Designing an antibody against a glutaredoxin domain

The chemical problem at this site is how to cover a mixed surface. Nonpolar side chains on helices lie beside lysines, acidic residues and loops with exposed backbone. A binder has to shield the nonpolar parts from water without leaving polar groups buried and unpaired. The target is a glutaredoxin domain-containing protein from Candidatus Marinimicrobia, possibly just one domain of it, and the binder is an antibody Fv.

Target sequence: MKHLEIYTAEWCAVCLALKKMLEHEKIPYTEIDVTKKDNYKEFLYEKTGYWGTPGIVLDDKPLRGGFPELARLIHQGYFREKKED

Starting heavy and light chains: VH: EVQLVESGPALVKPTQTLTLTCSFSGFSLSDGLVIISWIRQPPGKALEWLALILVVGGFDYITYSSSLKTRLTISKDTSKSQVVLTMTNMDPVDTATYYCARLIFGYYYDDNGEDLWGRGTLVTVSS VL: QPVLTQPPSASGTPGQRVTISCSGSSSIIRYTEISWYQQVPGTAPKLLIYGNDIRPSGVPDRFSGSKSATSASLAISGLQSEDEADYYCAAWLETKGMLLVFGGGTKLTVL

Backbone model:
Amino acid sequence: MKHLEIYTAEWCAVCLALKKMLEHEKIPYTEIDVTKKDNYKEFLYEKTGYWGTPGIVLDDKPLRGGFPELARLIHQGYFREKKED
Amino acid sequence: EVQLVESGPALVKPTQTLTLTCSFSGFSLSDGLVIISWIRQPPGKALEWLALILVVGGFDYITYSSSLKTRLTISKDTSKSQVVLTMTNMDPVDTATYYCARLIFGYYYDDNGEDLWGRGTLVTVSS
Amino acid sequence: QPVLTQPPSASGTPGQRVTISCSGSSSIIRYTEISWYQQVPGTAPKLLIYGNDIRPSGVPDRFSGSKSATSASLAISGLQSEDEADYYCAAWLETKGMLLVFGGGTKLTVL
């Protein structure tokens, strides 16, 4: 099973589009809300490689390319049921 | 050279349906994450957001102004590099310059991103 | 009632600092990212500030943004004659998705 973490904030409208996509595609994810973190930019950079939201970590690795790359992976069937975990 | 150009009728009669086309070049709706939006401005008045379409990896996300939602439809044609806005039941108060824009939202991708707006097209609603 | 409220006008003299406010409910200002746009008469708007306080490439550092719980501000230091324009704040309303709203605009006159 692929493990997907998304880093979001309440001020991030694109994060809502990301969550809507994941829910529509029925892809489970863990949401890490950074809205109230002091130094959230440094935290995001450490966890995701980006200074802002949304941040995406797939299978414990920062997803290079972020939301567009995740969308491409979904479209290409990366999350389709062909694997036994 | 990235450009967006609005096209459509300059004059529309009350009750008619307005169709506006945003034609763009220098980028594709397939280029990562793209947000195309329509905004209007009545002469001498404030900007008013109408609608947007976010396109990312085969996923389309569309939103409309709450007050105008029942009159608006936004659609895309990736192969023609176009986004189309339809607005029904036009009224003289809808007279405005209509803009399409590619909106950059947040600093997610880079610091050199910026909005790109067309020059606008004036639509007059009059009998 | 407008979601975002701006003063209809502001003025300053060359070299001075001018601040333009954008106010709204705490549910809007506190939980959204605020953008600022400059519109020179006869032209399309140009983005000055996004993410509350971030300048796009090419925007002079004399433009700055800030935000509190119920208000956002655009500050222009070292005012120049070419800064005479209309200024709009904008916010993304996230509760229903990606909805954008503009303030009523502020006409800045450089005396």
């Amino acid at each position: 099973m692929k493990h997907l973490e998304i880093y979001t904030a309440e001020w991030c409208a694109v994060c809502l589009a990301l969550k809507k996509m994941l829910e529509h595609e029925k892809i489970p994810y863990t949401e890490i809300d950074v809205t109230k973190k002091d130094n959230y930019k440094e935290f995001l950079y450490e966890k995701t490689g980006y200074w802002g939201t949304p941040g995406i970590v797939l299978d414990d690795k920062p997803l290079r390319g972020g939301f567009p790359e995740l969308a491409r992976l979904i479209h290409q069937g990366y999350f389709r049921e062909k694997k036994e975990d | 050279e990235v450009q967006l150009v609005e096209s459509g009728p300059a004059l529309v009669k009350p009750t008619q349906t307005l169709t506006l086309t945003c034609s763009f070049s220098g980028f594709s709706l397939s280029d990562g994450l793209v947000i195309i939006s329509w905004i209007r401005q009545p002469p001498g008045k404030a900007l008013e957001w109408l609608a947007l379409i976010l396109v990312v990896g085969g996923f389309d996300y569309i939103t409309y102004s709450s007050s105008l939602k029942t009159r608006l439809t936004i659609s895309k044609d990736t192969s023609k590099s176009q986004v189309v806005l339809t607005m029904t039941n036009m009224d003289p108060v809808d007279t405005a310059t209509y803009y399409c824009a590619r909106l950059i939202f947040g600093y997610y991708y880079d610091d050199n991103g910026e909005d790109l707006w067309g020059r606008g097209t004036l639509v007059t609603v009059s009998s | 009632q407008p979601v975002l409220t701006q003063p209809p006008s502001a003025s300053g003299t060359p070299g001075q600092r001018v601040t333009i406010s954008c106010s709204g409910s705490s549910s809007i200002i506190r939980y959204t990212e605020i953008s600022w746009y400059q519109q020179v008469p006869g032209t399309a708007p140009k983005l000055l500030i996004y993410g509350n306080d971030i300048r796009p490439s090419g925007v002079p550092d004399r433009f700055s943004g800030s935000k509190s719980a119920t208000s956002a501000s655009l500050a222009i230091s070292g005012l120049q004659s070419e800064d005479e324009a209309d200024y709009y704040c904008a916010a993304w309303l996230e509760t229903k998705g990606m909805l954008l709203v503009f303030g009523g605009g502020t006409k800045l006159t450089v005396l």

All structures and outcomes here are computed predictions, and none comes from a binding experiment. Numbering runs sequentially along each chain. Binder residues are labelled heavy or light, and all others belong to the target.

In the starting model, heavy Leu33 in CDR-H1 rests against target Phe67. In CDR-H2, heavy Val56 meets Phe67, Pro68 and Ala71, while heavy Phe59 and Tyr61 cover Ala17, Lys20 and Met21 between them. In CDR-H3, heavy Phe105 reaches Ala13 and Val14, heavy Tyr107 reaches Trp51 and Gly52, and heavy Tyr108 reaches Gly66. Light Glu33 lies against Trp11, and light Trp92, Glu94 and Met98 gather around Ala13.

Each candidate is compared with the baseline, the best design so far. Mutations come in pairs, so an outcome belongs to the pair.

What happens with heavy Val56Arg in CDR-H2 and heavy Tyr109Gln in CDR-H3?

Result: The pair is predicted to be severely damaging. No reliable complex emerges, so the new contacts are unknown. Heavy Val56 sits on the nonpolar patch of Phe67, Pro68 and Ala71, where a long, charged arginine is plausibly a poor fit. Heavy Tyr109 has no consistent target contact, though it could help shape its loop.

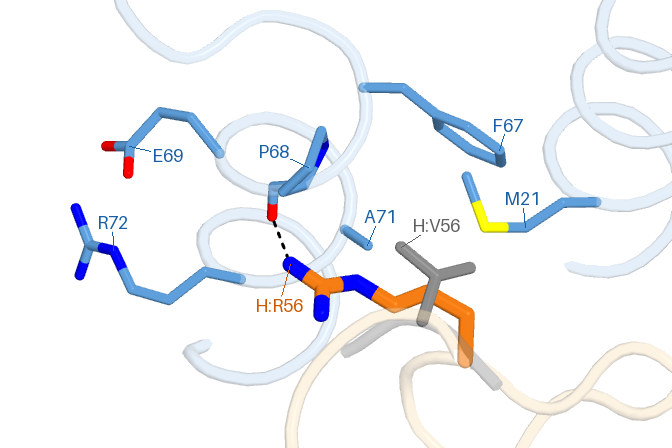
Heavy Val56Arg is shown near target Phe67, Pro68 and Ala71, with the old side chain gray, the new one orange and target residues blue. Each close-up shows one of several predicted models, with close polar atoms joined by dashes; the text goes by what most predictions agree on, which may be fewer bonds.

How do light Glu33Met in CDR-L1 and light Gly97Tyr in CDR-L3 fare?

Result: They are predicted to be damaging. Methionine loses the contact that light Glu33 makes with Trp11, and tyrosine does not keep the glycine's faint contact with Leu16. The binder shifts, bringing heavy Tyr109 against Tyr50. Added nonpolar bulk finds no partner at either mutated position.

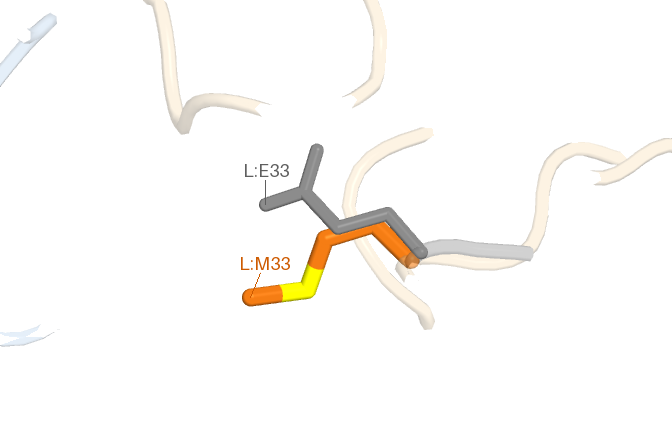
Light Glu33Met is shown with the old binder laid onto the new pose, and no target residue is near enough to draw.

What follows from heavy Leu33Phe in CDR-H1 with light Met98Leu in CDR-L3?

Result: This candidate is also predicted to be damaging. The phenylalanine keeps Phe67 and adds Val14 and Pro68, but light Leu98 holds only Ala13, giving up Val14, and heavy Tyr107 leaves Gly52. The larger ring may gain its contacts at the expense of the fit nearby.

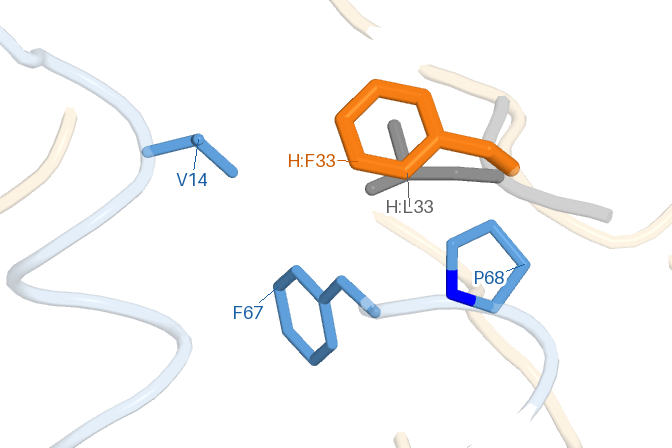
Heavy Leu33Phe is shown with target Val14, Phe67 and Pro68.

What about heavy Leu33Lys with light Thr32Ser in CDR-L1?

Result: The prediction is that they are severely damaging, and the complex cannot be placed reliably. Lysine puts a charge where leucine meets the Phe67 ring, which may be costly if it is shielded from water. Serine removes a methyl group from a residue that only grazes Trp11.

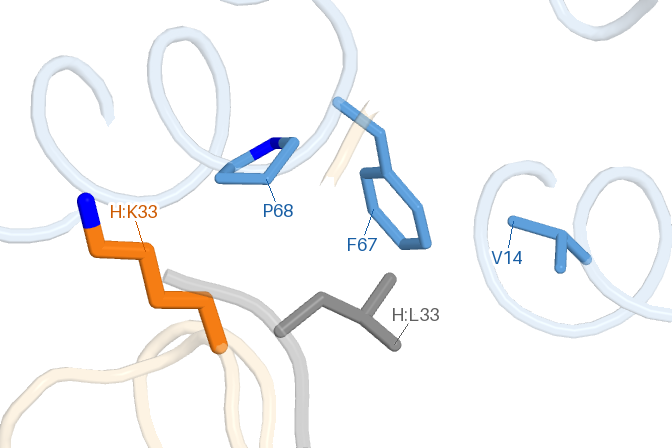
Heavy Leu33Lys is shown with target Val14, Phe67 and Pro68.

What is the effect of heavy Gly32Arg in CDR-H1 and light Glu33Trp?

Result: Together they are predicted to be severely damaging. The glycine's marginal contact with Pro68 and the glutamate's contact with Trp11 both disappear, and neither replacement settles on the target. The binder moves, and heavy Tyr61 loses Lys20. These much larger side chains may not fit the original arrangement.

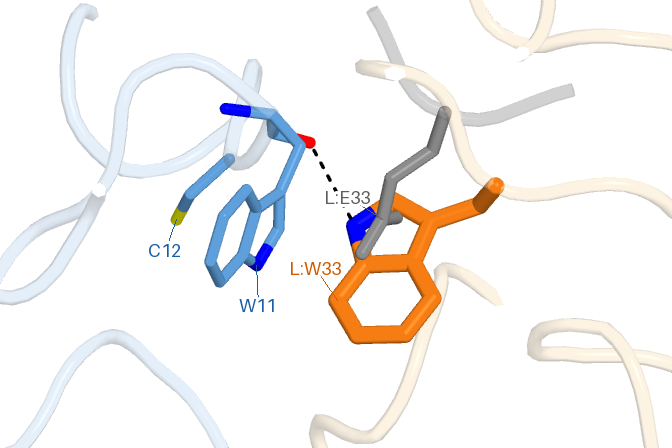
Light Glu33Trp is shown with target Trp11 and Cys12.

How does the design respond to heavy Val56Leu and light Tyr31Arg in CDR-L1?

Result: The change is predicted to be damaging. Leucine keeps Phe67 and reaches Met21 but loses Pro68 and Ala71, suggesting that shape matters here as well as nonpolar character. Light Arg31 merely brushes Glu10 and Trp11, as the tyrosine does, and forms no salt bridge.

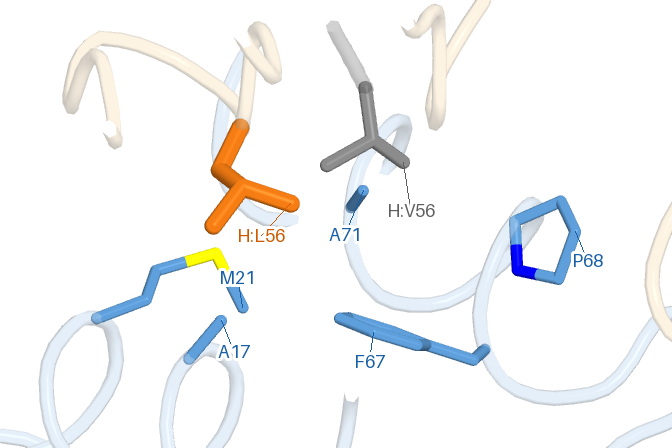
Heavy Val56Leu is shown with target Met21, Phe67, Pro68 and Ala71.

What comes of heavy Phe59Asp in CDR-H2 with light Glu94Asp in CDR-L3?

Result: These mutations are predicted to be severely damaging, with no dependable model of the complex. Heavy Phe59 lies across Lys20 and Met21. Aspartate could in principle pair with the lysine, but it cannot replace a ring's broad nonpolar surface. The light mutation keeps its charge while shortening a side chain that touches Ala13.

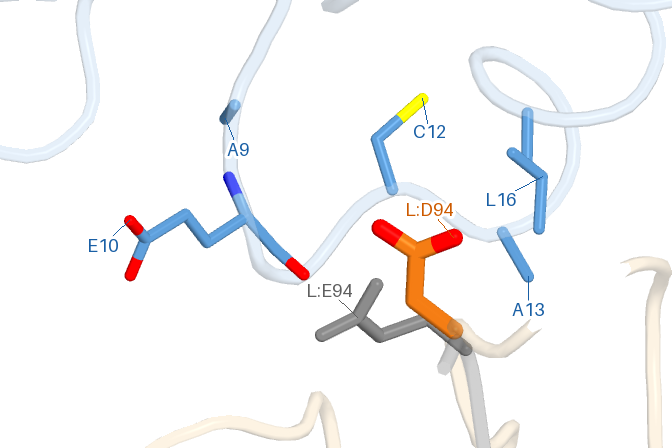
Light Glu94Asp is shown near target Glu10, Ala13 and Leu16, with the variant laid onto the earlier pose.

What do heavy Tyr107Met in CDR-H3 and light Lys96Ile in CDR-L3 do?

Result: This combination is predicted to be severely damaging. The binder shifts, and methionine meets Gly52, Thr53 and Pro54, whereas tyrosine meets Trp51 and Gly52. Light Ile96 loses the lysine's slight contact with Leu16. A flexible chain may be a poor substitute for a flat, hydroxyl-bearing ring against this target loop.

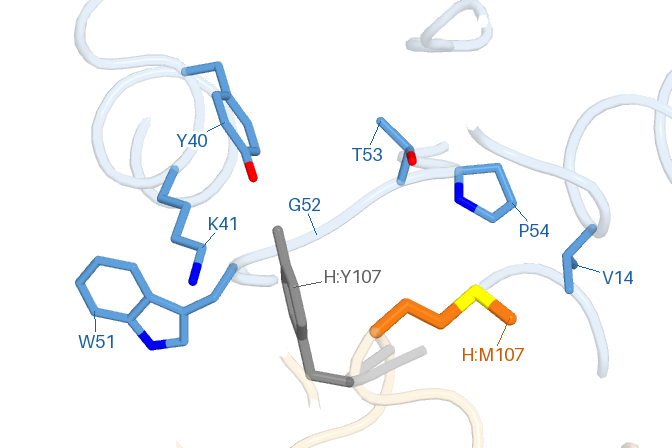
Heavy Tyr107Met is shown with target Trp51, Gly52, Thr53 and Pro54.

Where do heavy Tyr61Arg in CDR-H2 and light Glu33Leu lead?

Result: They are predicted to be severely damaging, and no trustworthy pose remains. Heavy Tyr61 covers Ala17 and Lys20, so arginine would put like charges close together. Leucine, meanwhile, removes the carboxylate beside Trp11. Either could contribute.

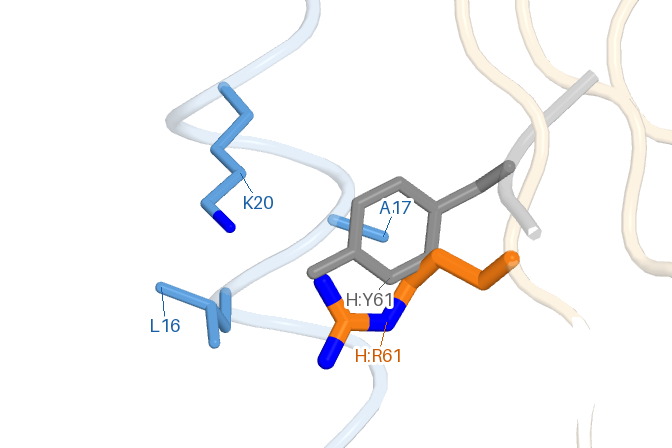
Heavy Tyr61Arg is shown with target Leu16, Ala17 and Lys20.

What happens with heavy Glu114Lys in CDR-H3 and light Thr32Asn?

Result: The outcome is predicted to be severely damaging, again without a reliable complex. Heavy Glu114 has no persistent target contact and light Thr32 only skims Trp11, so the contacts do not explain the loss. An effect on the antibody's own loops is possible.

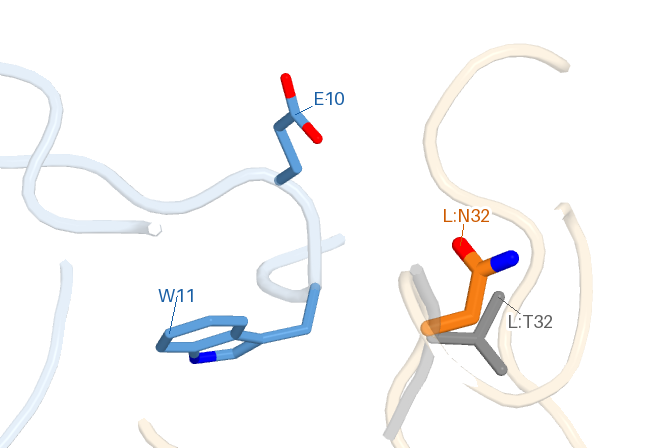
Light Thr32Asn is shown near target Glu10 and Trp11, with the variant laid onto the earlier pose.

How does heavy Tyr61Arg fare alongside heavy Tyr107Leu?

Result: This pairing is predicted to be severely damaging, leaving the binder's position uncertain. It removes two rings at once, one from Ala17 and Lys20 and the other from Trp51 and Gly52. Both positions have now been changed in other damaging pairs, which casts suspicion on each without isolating either.

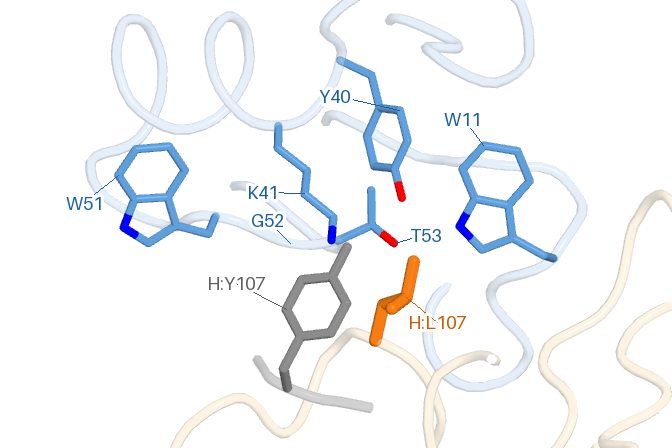
Heavy Tyr107Leu is shown near target Trp51, Gly52 and Thr53, with the variant laid onto the earlier pose.

What is the effect of light Leu93Val and light Lys96Gly, both in CDR-L3?

Result: The pair is predicted to be advantageous and becomes the baseline. Valine comes just within reach of Ala13, where leucine has no regular contact. Glycine gives up the faint touch on Leu16, and light Glu94 now rests against that residue. Smaller side chains may let the loop settle differently, which would also fit the poor showing of the bulkier light Ile96.

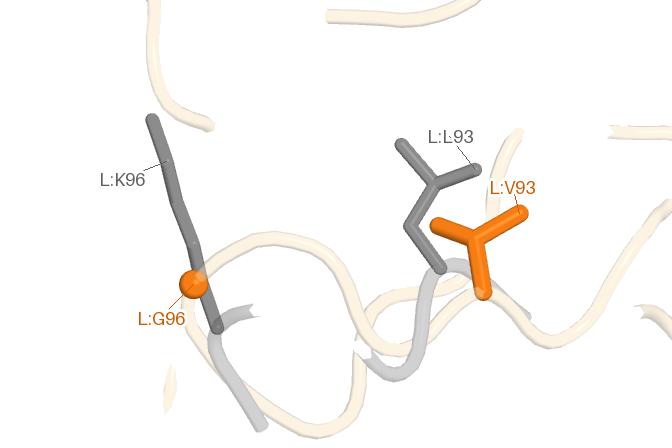
Light Leu93Val and Lys96Gly are shown, with no target residue near enough to draw.

What follows from heavy Gly32Thr with heavy Tyr108Trp in CDR-H3?

Result: These are predicted to be tolerated, with no clear change, so the baseline stays. Heavy Tyr108 meets Tyr50 and Pro54 in this baseline, and tryptophan keeps both while extending along Gly65 to Pro68. Threonine reaches Arg72, and heavy Leu33, Val56 and Phe59 add Ala71, Met21 and His24 respectively. However, heavy Val56 loses Phe67, light Tyr31 loses Glu10 and light Glu33 loses Trp11. Gains and losses may cancel.

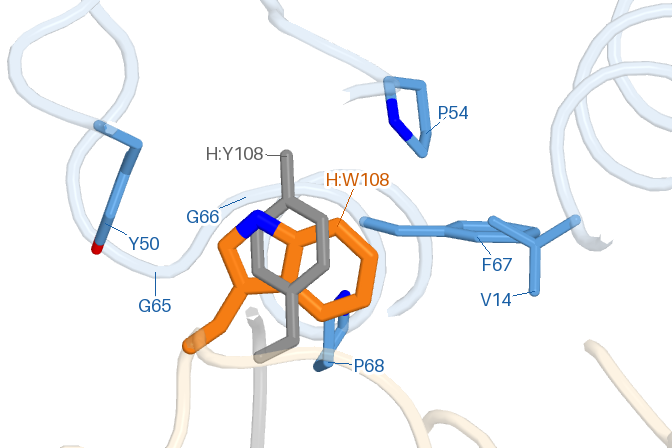
Heavy Tyr108Trp is shown with target Tyr50, Pro54 and Gly65 to Pro68.

What about heavy Val56Ile with heavy Tyr108Phe?

Result: The candidate is predicted to be severely damaging. Isoleucine keeps Phe67 and Ala71 but loses Pro68, and phenylalanine keeps Pro54 but loses Tyr50. The light chain's contacts rearrange too: light Tyr31 and Glu94 move onto Trp11, while light Glu33 leaves it. Tyrosine and tryptophan can both donate a hydrogen bond and phenylalanine cannot, which might matter, though the extra bulk at heavy 56 could equally be responsible.

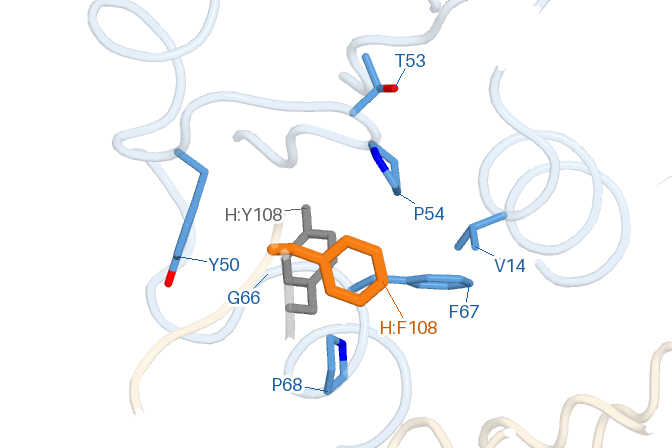
Heavy Tyr108Phe is shown with target Tyr50, Pro54, Gly66 and Phe67.

How do light Glu94Lys and light Met98Thr fare?

Result: They are predicted to be advantageous and are carried forward with the earlier CDR-L3 pair. Light 94 moves from Leu16 to Glu10, where a positive charge plausibly suits better, although no salt bridge is seen. Light Thr98 keeps Ala13 and gives up Val14, which heavy Leu54 now touches. Light Tyr31 trades Glu10 for Thr35 and Lys36, and heavy Val56 loses Ala71. Light Leu98 also gave up Val14 in a damaging pair, so that loss does not explain the difference.

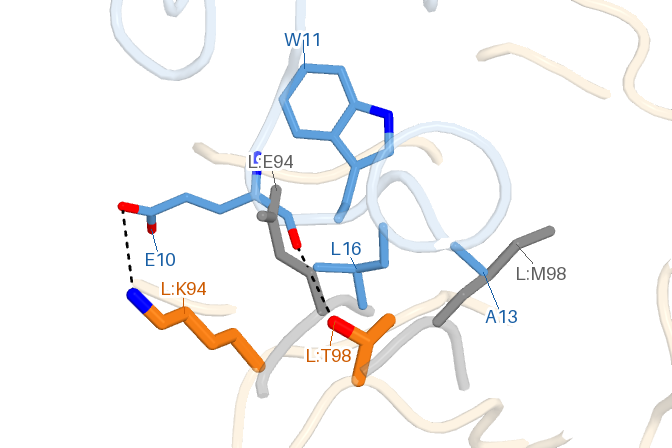
Light Glu94Lys and Met98Thr are shown with target Glu10, Trp11, Ala13 and Leu16, the old binder laid onto the new pose.

What do heavy Tyr61Ile and heavy Tyr107Phe do?

Result: This candidate is predicted to be severely damaging. Isoleucine retains Ala17 and Lys20 but misses Leu16, which heavy Tyr61 reaches in this baseline. Heavy Tyr107 now lies against Thr53 and Pro54, whereas phenylalanine only skims Trp51, Gly52 and Thr53. Heavy Val56 loses Pro68 and light Thr98 loses Ala13, despite new contacts elsewhere with Cys12, Ala13 and His24. Nonpolar character alone seems insufficient to replace these two tyrosines.

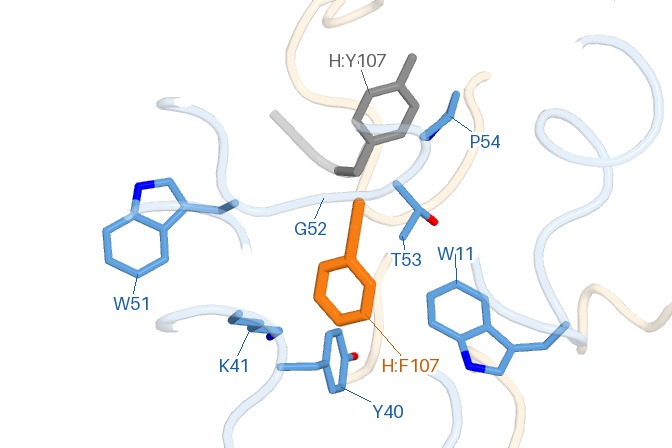
Heavy Tyr107Phe is shown with target Trp51, Gly52, Thr53 and Pro54.

What comes of heavy Leu54Arg in CDR-H2 with light Asn52Ser in CDR-L2?

Result: The mutations are predicted to be severely damaging, and no credible pose is found. Heavy Leu54 sits against Val14 and Ala17, small nonpolar side chains that offer arginine's charge no partner. That seems the likelier cause, since light Asn52 makes only a glancing contact with Tyr40.

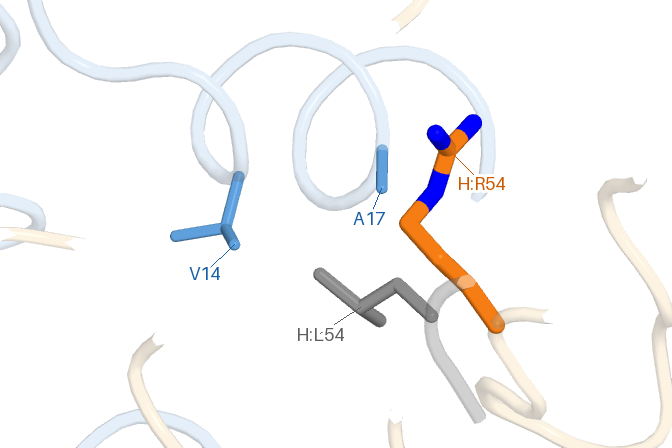
Heavy Leu54Arg is shown with target Val14 and Ala17.

What happens with heavy Gly58Asp in CDR-H2 and light Leu99Asp in CDR-L3?

Result: The pair is predicted to be advantageous and joins the baseline. Heavy Asp58 forms a hydrogen bond with His75, where glycine has no lasting contact. Light 99 stays off the target before and after, but its neighbor light Thr98 now lies against Trp11 and hydrogen-bonds to its backbone. The backbone of light Tyr31 also bonds to Trp11, while heavy Tyr108 loses Tyr50. The new polar pairings probably help, and light Asp99 may act indirectly through loop shape.

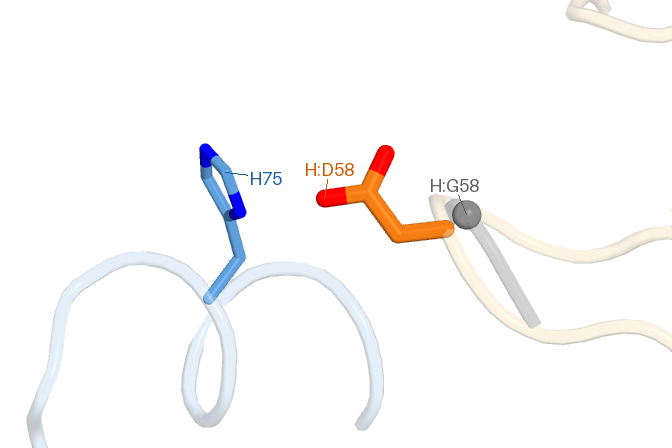
Heavy Gly58Asp is shown with target His75.

This candidate is the best overall, with a confidently modelled interface and a large predicted advantage over the start. It carries heavy Gly58Asp and light Leu93Val, Glu94Lys, Lys96Gly, Met98Thr and Leu99Asp.

Final heavy and light chains: VH: EVQLVESGPALVKPTQTLTLTCSFSGFSLSDGLVIISWIRQPPGKALEWLALILVVGDFDYITYSSSLKTRLTISKDTSKSQVVLTMTNMDPVDTATYYCARLIFGYYYDDNGEDLWGRGTLVTVSS VL: QPVLTQPPSASGTPGQRVTISCSGSSSIIRYTEISWYQQVPGTAPKLLIYGNDIRPSGVPDRFSGSKSATSASLAISGLQSEDEADYYCAAWVKTGGTDLVFGGGTKLTVL

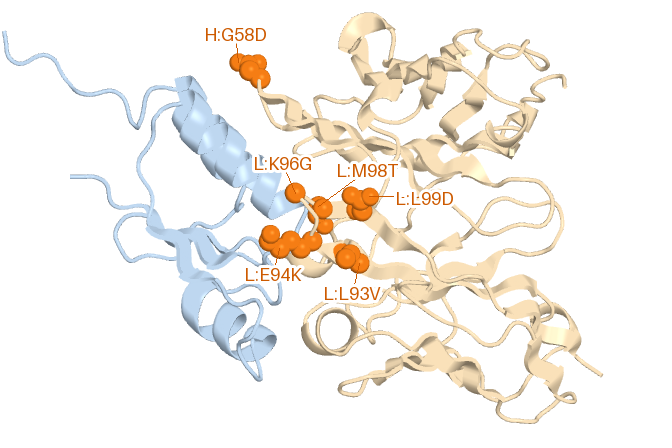
The final complex is shown with the target pale blue, the binder pale orange and side chains that differ from the start as orange spheres.

For this target, the predictions favor closely fitting nonpolar side chains on the helical patches: heavy Leu33 and Val56 against Phe67 and Pro68, and heavy Leu54 against Val14 and Ala17. They favor rings beside these, with heavy Phe59 and Tyr61 over the helix from Leu16 to Met21, heavy Tyr107 at Gly52, and heavy Tyr108 along Pro54 and Gly66 to Pro68, where it bonds to the Phe67 backbone. Tryptophan is tolerated at heavy 108 in the one pair tried.

Around Trp11, the final model combines the ring of light Trp92 with polar light Thr32, Glu33 and Thr98, and light Glu33 also hydrogen-bonds to Tyr40. Charges have complementary partners: heavy Asp58 with His75, light Lys94 near Glu10, and the unmutated light Arg30 and Asp53 in salt bridges with Asp38 and Lys41. Small residues at light 93 and 96 are favored together.

With the caution that no mutation is tried alone, the predictions argue against charges at heavy 33, 54, 56, 59 and 61, extra bulk at heavy 33 and 56, replacing the tyrosines at heavy 61 and 107, and nonpolar substitutes for light Glu33. They favor keeping the fitted nonpolar core and refining the polar contacts around it.